# A minibinder at the strand edge of a universal stress protein

A proline marked the site on the target, a universal stress protein. It sat in a loop leading into a hydrophobic strand, where its ring offered a small nonpolar surface beside backbone groups available for hydrogen bonding.

Target sequence: MYRSILVPIDISETDLTRHVVPQVLAHAKTAKVHFLAVIPTVPFYASLGLAYSTEFPDRSGLQAKASEKLEEIIKQFNIPAGRSQTHVVYGPPKDQILKLAEAVDAELIVIASHKPGFSTYLLGSTAAAVVRHAKCPVLVVR

Starting sequence of the 79-residue minibinder: SDERPYELVVFEEGARRPPEPVEVTAKELRRRVRAAAARIIAAGRRGQFILEDLETGTELYLPVSRDSERAILQVLASI

Every structure and binding effect described here was computed rather than measured.

In the starting model, the binder's fourth strand paired with the target's strand through backbone hydrogen bonds, from binder Glu59 to target Val140 and from binder Tyr61 to target Val138. The binder's Leu62, together with Ala71 and Val75 of its second helix, gathered around the proline, target Pro137. Each variant was made from the running best, initially this starting design, and compared with it.

## Q48V and R70M

The variant combining Q48V in the binder's third strand with R70M in its second helix was predicted to bind worse. Binder Gln48 had formed a hydrogen bond to the backbone of target Val131, which a valine side chain could not do. Replacing binder Arg70 removed a positive charge near target Arg3, but neither new residue found a lasting partner. Binder Ala71 and Ser78 also lost their contacts with target Pro137 and Met1, respectively. These losses may have outweighed any relief from repulsion, and the pair was discarded.

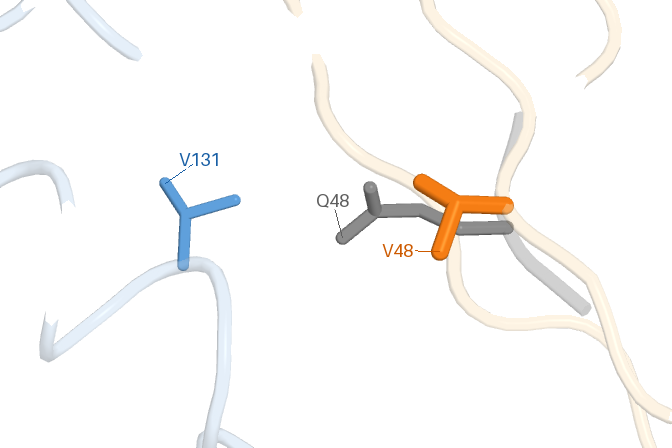
Q48V near target Val131, with the old side chain in gray, the new one in orange and the target in blue. Each close-up shows one of several predicted models, with close polar atoms joined by dashes; the text follows the consensus of the predictions, so the two can differ.

## E7V and Y61L

Together, E7V in the first strand and Y61L in the fourth were computed to be strongly unfavorable. Binder Glu7 had hydrogen-bonded to target Tyr121, while binder Tyr61 had rested against target Val131 and Val140. The variant could not be placed reliably on the target, so its new contacts were unknown. Leucine may have been a poor substitute for a broad aromatic ring, although the effects of the two mutations could not be separated.

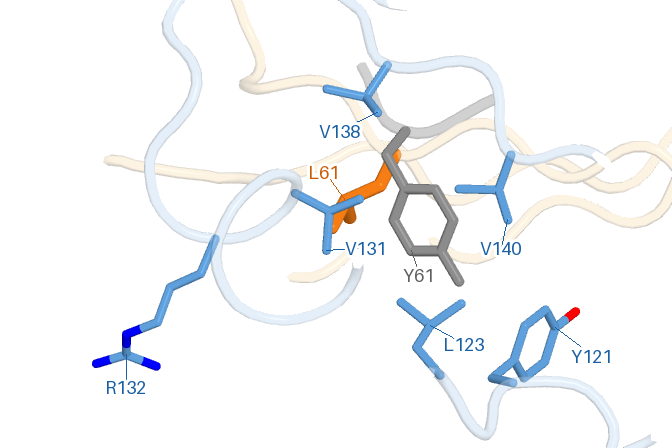
Y61L overlaid on the earlier design's pose, with target residues including Tyr121, Val131, Val138 and Val140.

## V75I

The mutation V75I, in the second helix, was predicted to diminish binding. Binder Val75 had packed against target Pro137, whereas isoleucine only grazed that ring and target Tyr2. The contact between binder Ser78 and target Met1 also disappeared. A larger side chain thus gave poorer packing, suggesting that shape mattered more here than added hydrophobic surface. Valine was retained.

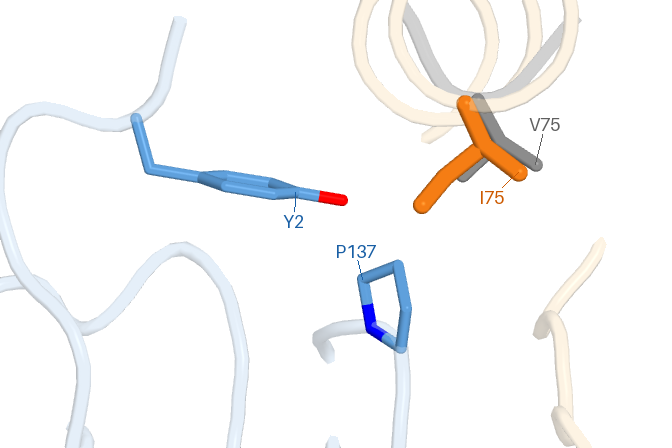
V75I beside target Tyr2 and Pro137.

## E7D and Y61N

The variant carrying E7D and Y61N was far inferior by the score. Aspartate kept the charge of binder Glu7 but shortened the side chain that had reached target Tyr121. Asparagine put a small polar amide where binder Tyr61 had covered target Val131 and Val140. No dependable arrangement of the complex emerged, so the loss of that nonpolar cover remained only a plausible explanation.

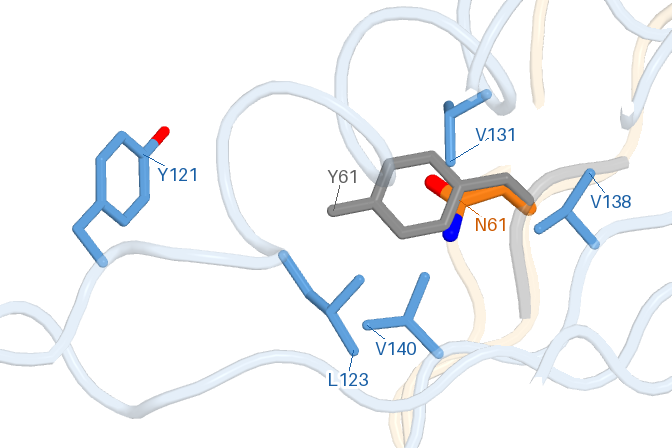
Y61N with target Tyr121, Leu123, Val131, Val138 and Val140.

## Y61Q and L62R

Changing neighbors in the fourth strand, Y61Q and L62R, was predicted to be highly deleterious. Binder Tyr61 had lain against the target's valines and binder Leu62 against target Pro137; after the change, the binder's position was uncertain. Burying an amide or a charge costs favorable interactions with water, and these nonpolar partners probably offered little in return. Either mutation, or both, could have been responsible.

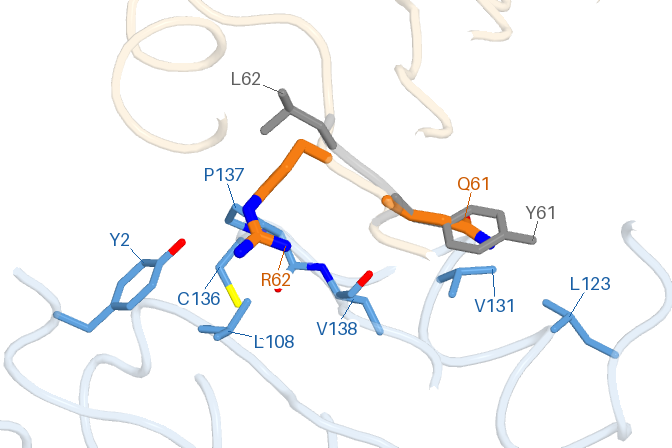
Y61Q and L62R superimposed on the earlier design's pose, near target Val131, Cys136, Pro137 and Val138.

## L60V

Shortening a fourth-strand side chain through L60V was predicted to be neutral. Valine leaned on target Leu139 just as binder Leu60 had, although binder Ser78 lost touch with target Met1. The smaller residue, which generally suits strands well, apparently supplied enough nonpolar surface. With no clear gain, the starting design remained the running best.

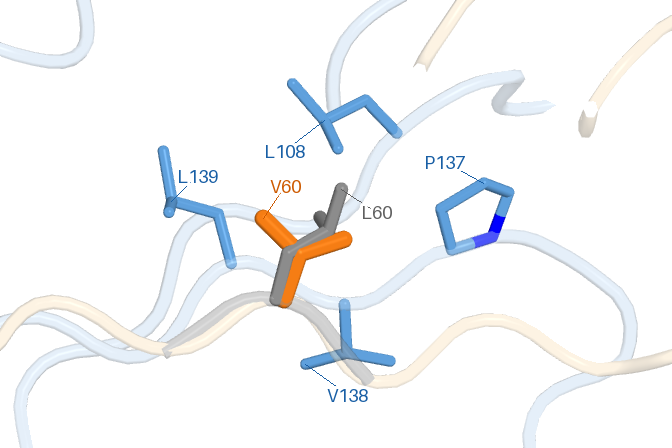
L60V among target Leu108, Pro137, Val138 and Leu139.

## L62Y

With L62Y alone, the design was predicted to bind much worse. Tyrosine preserved the contact that binder Leu62 had made with target Pro137 and added one with target Cys136, but the surrounding interface suffered. Binder Pro63 parted from target Cys136, binder Ala71 parted from target Pro137, and binder Gln74 lost its hydrogen bond to the backbone of target Met1. The larger ring seemed to have gained its place by displacing its neighbors.

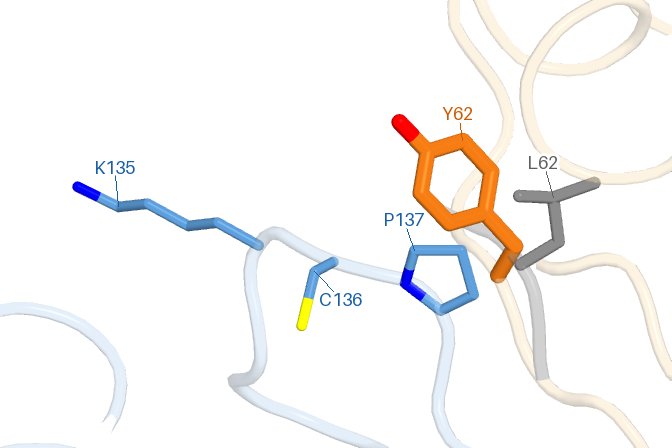
L62Y next to target Lys135, Cys136 and Pro137.

## L60F

The aromatic mutation L60F left predicted binding about the same. Where binder Leu60 had met target Leu139, phenylalanine also reached target His27 and Leu108. The wider contact brought no evident advantage, and leucine stayed. Taken with L60V, this suggested that position 60 tolerated hydrophobic side chains of quite different sizes.

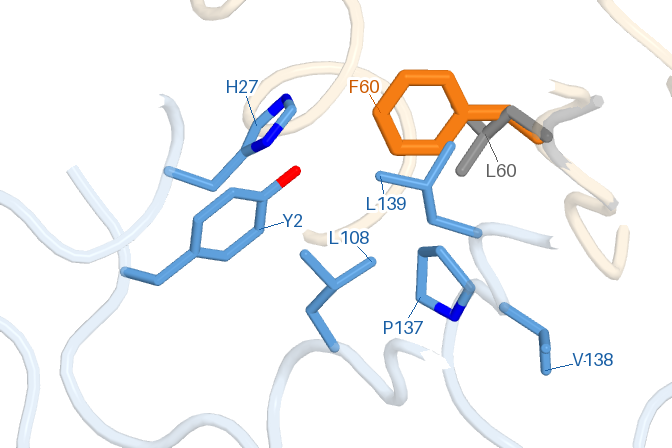
L60F with target residues including His27, Leu108 and Leu139.

## Q74R

In the second helix, Q74R was predicted to boost binding. Binder Gln74 had packed against target Tyr2 and hydrogen-bonded to the backbone of target Met1. Arginine maintained the packing and exchanged the hydrogen bond for a salt bridge with target Glu107. Its long aliphatic stem and charged tip probably suited a patch where an aromatic ring lay near a carboxylate. Although binder Ser78 again lost contact with target Met1, this variant became the running best.

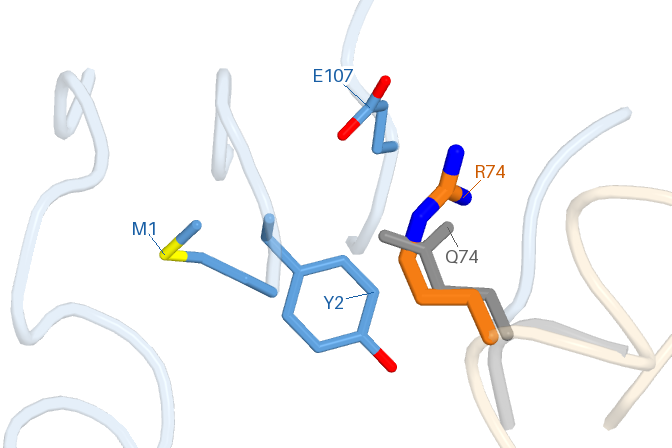
Q74R alongside target Met1, Tyr2 and Glu107.

## T58A

Added to the Q74R design, T58A was computed to be neither favorable nor unfavorable. In the running best, binder Thr58 of the fourth strand sat against target Gln23 and Val141, while alanine merely brushed target Gln23, Leu139 and Val140. Elsewhere, binder Arg74 gained packing against target Glu107, and binder Gln48 lost its hydrogen bond to target Val131. These shifts may have balanced, and the mutation was not kept.

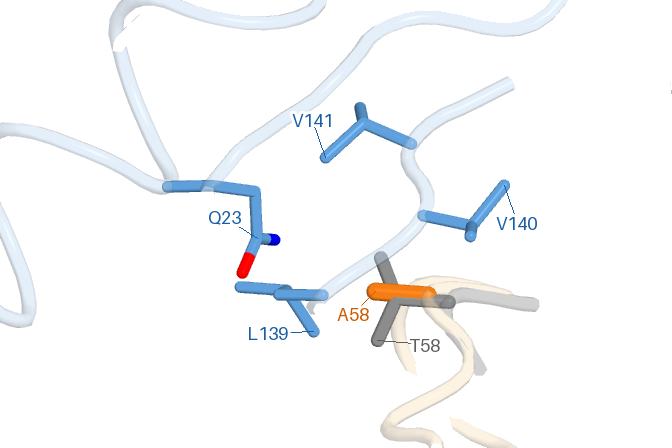
T58A near target Gln23, Leu139, Val140 and Val141.

## L60A and Y61A

The paired mutations L60A and Y61A were predicted to diminish binding sharply. Methyl groups replaced the side chains with which binder Leu60 had touched target Leu139 and binder Tyr61 had touched target Val131 and Val140. The model yielded no trustworthy placement. Because alanine can still form backbone hydrogen bonds, the result suggested that strand pairing needed support from side-chain packing, without showing how much each position contributed.

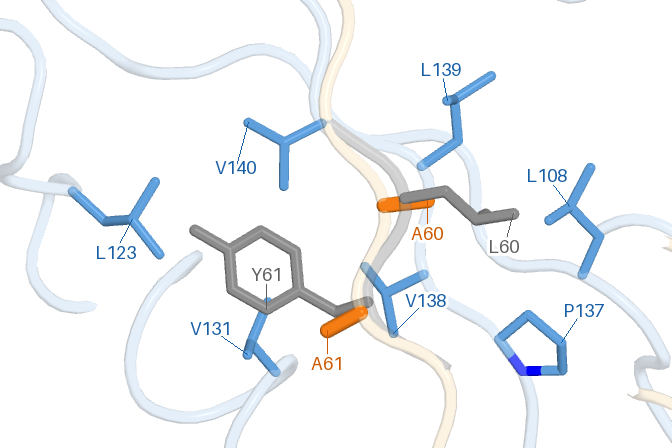
L60A and Y61A laid onto the earlier design's pose, with target residues including Val131, Leu139 and Val140.

## E59P

Placing proline in the fourth strand, E59P, was predicted to be strongly deleterious. Binder Glu59 had made a backbone hydrogen bond with target Val140 and a salt bridge with target Arg142. Proline retained a backbone hydrogen bond and packed against both residues, but could not pair charges. Binder Glu52 took up a salt bridge with target Arg142, and binder Thr58 and Leu60 gained contacts with target Leu139 and Pro137, respectively.

The contacts alone hardly explained so large a penalty. Beyond the lost charge, proline's constrained backbone and missing amide hydrogen may have strained the strand.

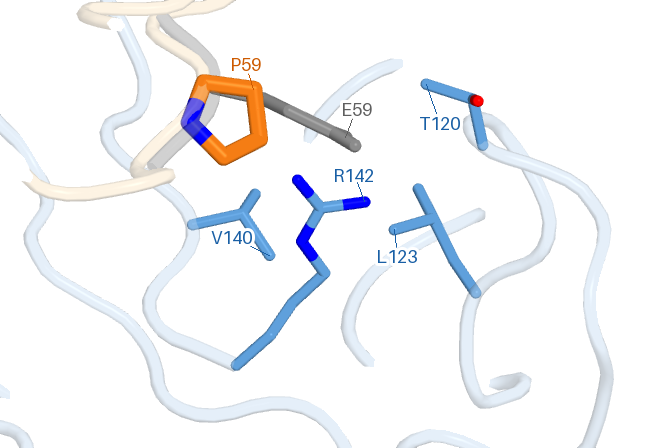
E59P with target Thr120, Leu123, Val140 and Arg142.

## E7R and V9I

The first-strand mutations E7R and V9I were together predicted to be beneficial. Binder Glu7 and Val9 had touched target Tyr121 in the starting design, but neither held a persistent target contact in the running best, and nor did their replacements. Direct contacts therefore did not account for the gain. Altered surface charge or better packing within the binder might have contributed, and neither mutation could be credited alone. Both were carried forward with Q74R.

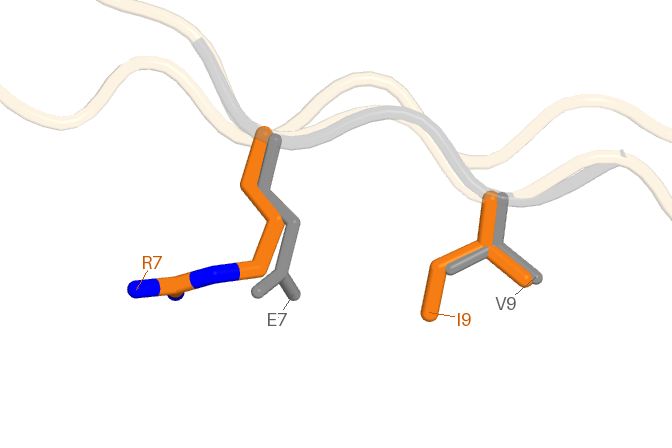
E7R and V9I, with no target residue close enough to be drawn.

## S78A

The second-helix mutation S78A made no appreciable difference to predicted binding. Neither serine nor alanine engaged the target consistently in this background, and serine was retained. The earlier contact between binder Ser78 and target Met1 had vanished in variants predicted to bind worse, similarly and better, so it was probably of little weight.

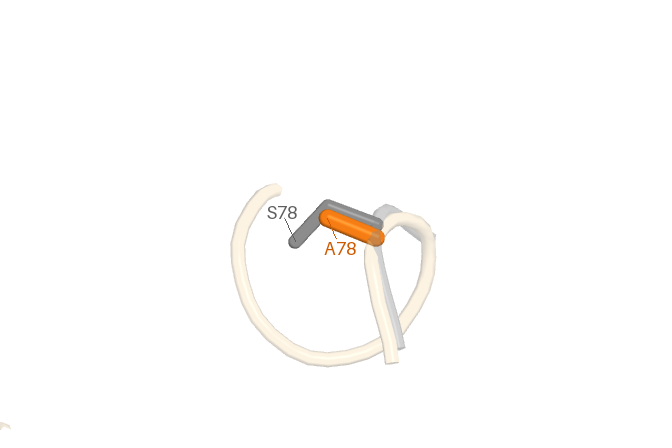
S78A, with no target residue near enough to appear.

## Q48L

By the score, Q48L in the third strand was on a par with the running best. Leucine gave up the hydrogen bond from binder Gln48 to the backbone of target Val131 and only skimmed that residue, while binder Ser78 regained contact with target Met1. Glutamine stayed, but its hydrogen bond appeared dispensable. The earlier result for Q48V with R70M was therefore unlikely to reflect the loss of that bond alone.

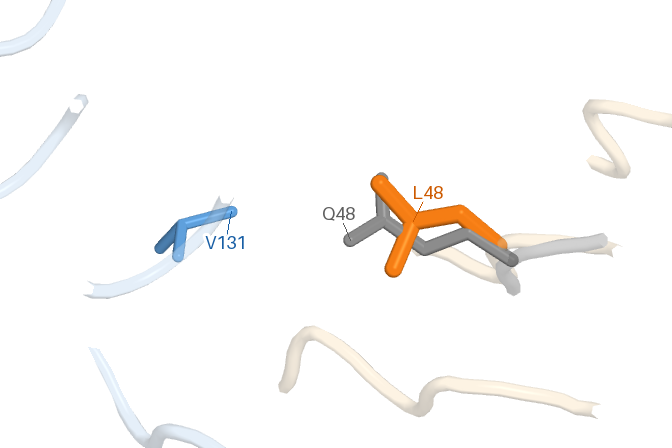
Q48L beside target Val131.

## A71L

Enlarging a second-helix residue through A71L was computed to be unfavorable. Binder Ala71 had rested on target Pro137, and leucine extended that contact to target Glu107 and Cys136. No lost interaction explained the decline. The extra bulk may have crowded the loop or shielded the target's carboxylate from water, and alanine was kept.

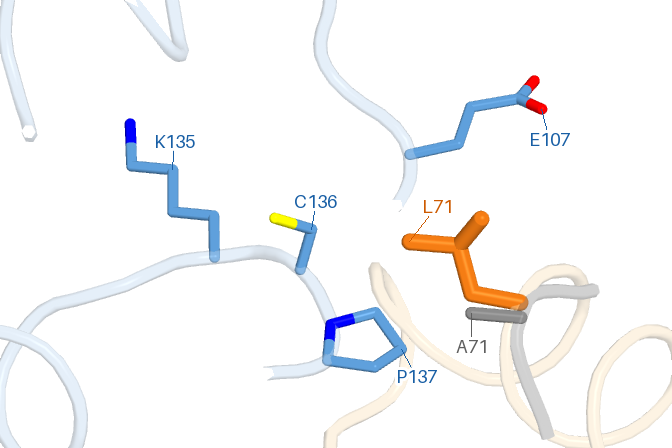
A71L among target Glu107, Lys135, Cys136 and Pro137.

## E69A

Removing a charge from the second helix with E69A was predicted to be neutral. Binder Glu69 had no stable partner on the target, and alanine acquired none, consistent with a position outside the interface. The running best was unchanged.

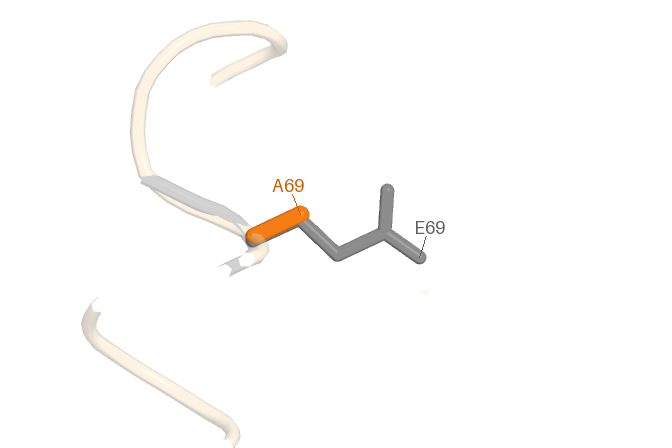
E69A, with no target residue within drawing distance.

## The final design and what the target favored

The best design overall carried E7R, V9I and Q74R. It was predicted to bind far better than the starting design, and its interface was modelled with confidence.

Final sequence: SDERPYRLIVFEEGARRPPEPVEVTAKELRRRVRAAAARIIAAGRRGQFILEDLETGTELYLPVSRDSERAILRVLASI

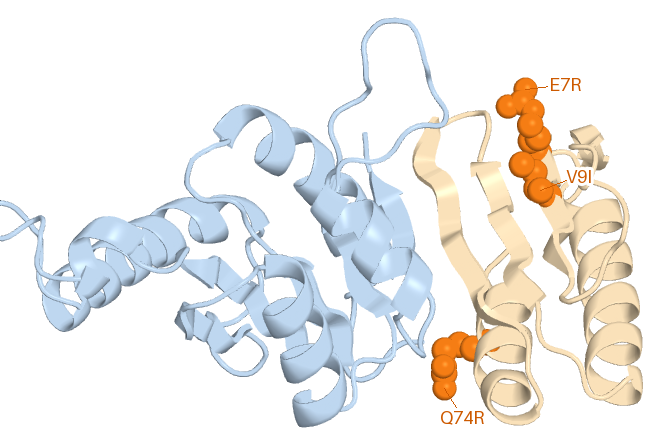
The whole final complex, with the target in pale blue, the binder in pale orange and the side chains that differ from the start as orange spheres.

The predictions favored a binder strand paired with the backbone of target Val138 and Val140. Along that strand, they favored glutamate over proline at position 59, facing target Arg142, and accepted valine, leucine or phenylalanine at position 60, against target Leu139. Tyrosine at position 61 covered target Val131 and Val140. Every variant that replaced it was predicted to bind far worse, although each carried a second mutation.

Around target Pro137, the predictions favored the fit of binder Leu62, Ala71 and Val75. Added bulk was the thing to avoid here, since the larger residue tried at each position was computed to be unfavorable, even when it touched more of the target. Nearby, they favored arginine at binder position 74, lying against target Tyr2 and pairing with target Glu107. Binder Arg7 and Ile9 were favored as a pair for reasons the contacts left open, while binder positions 48, 58, 69 and 78 tolerated the single mutations tried.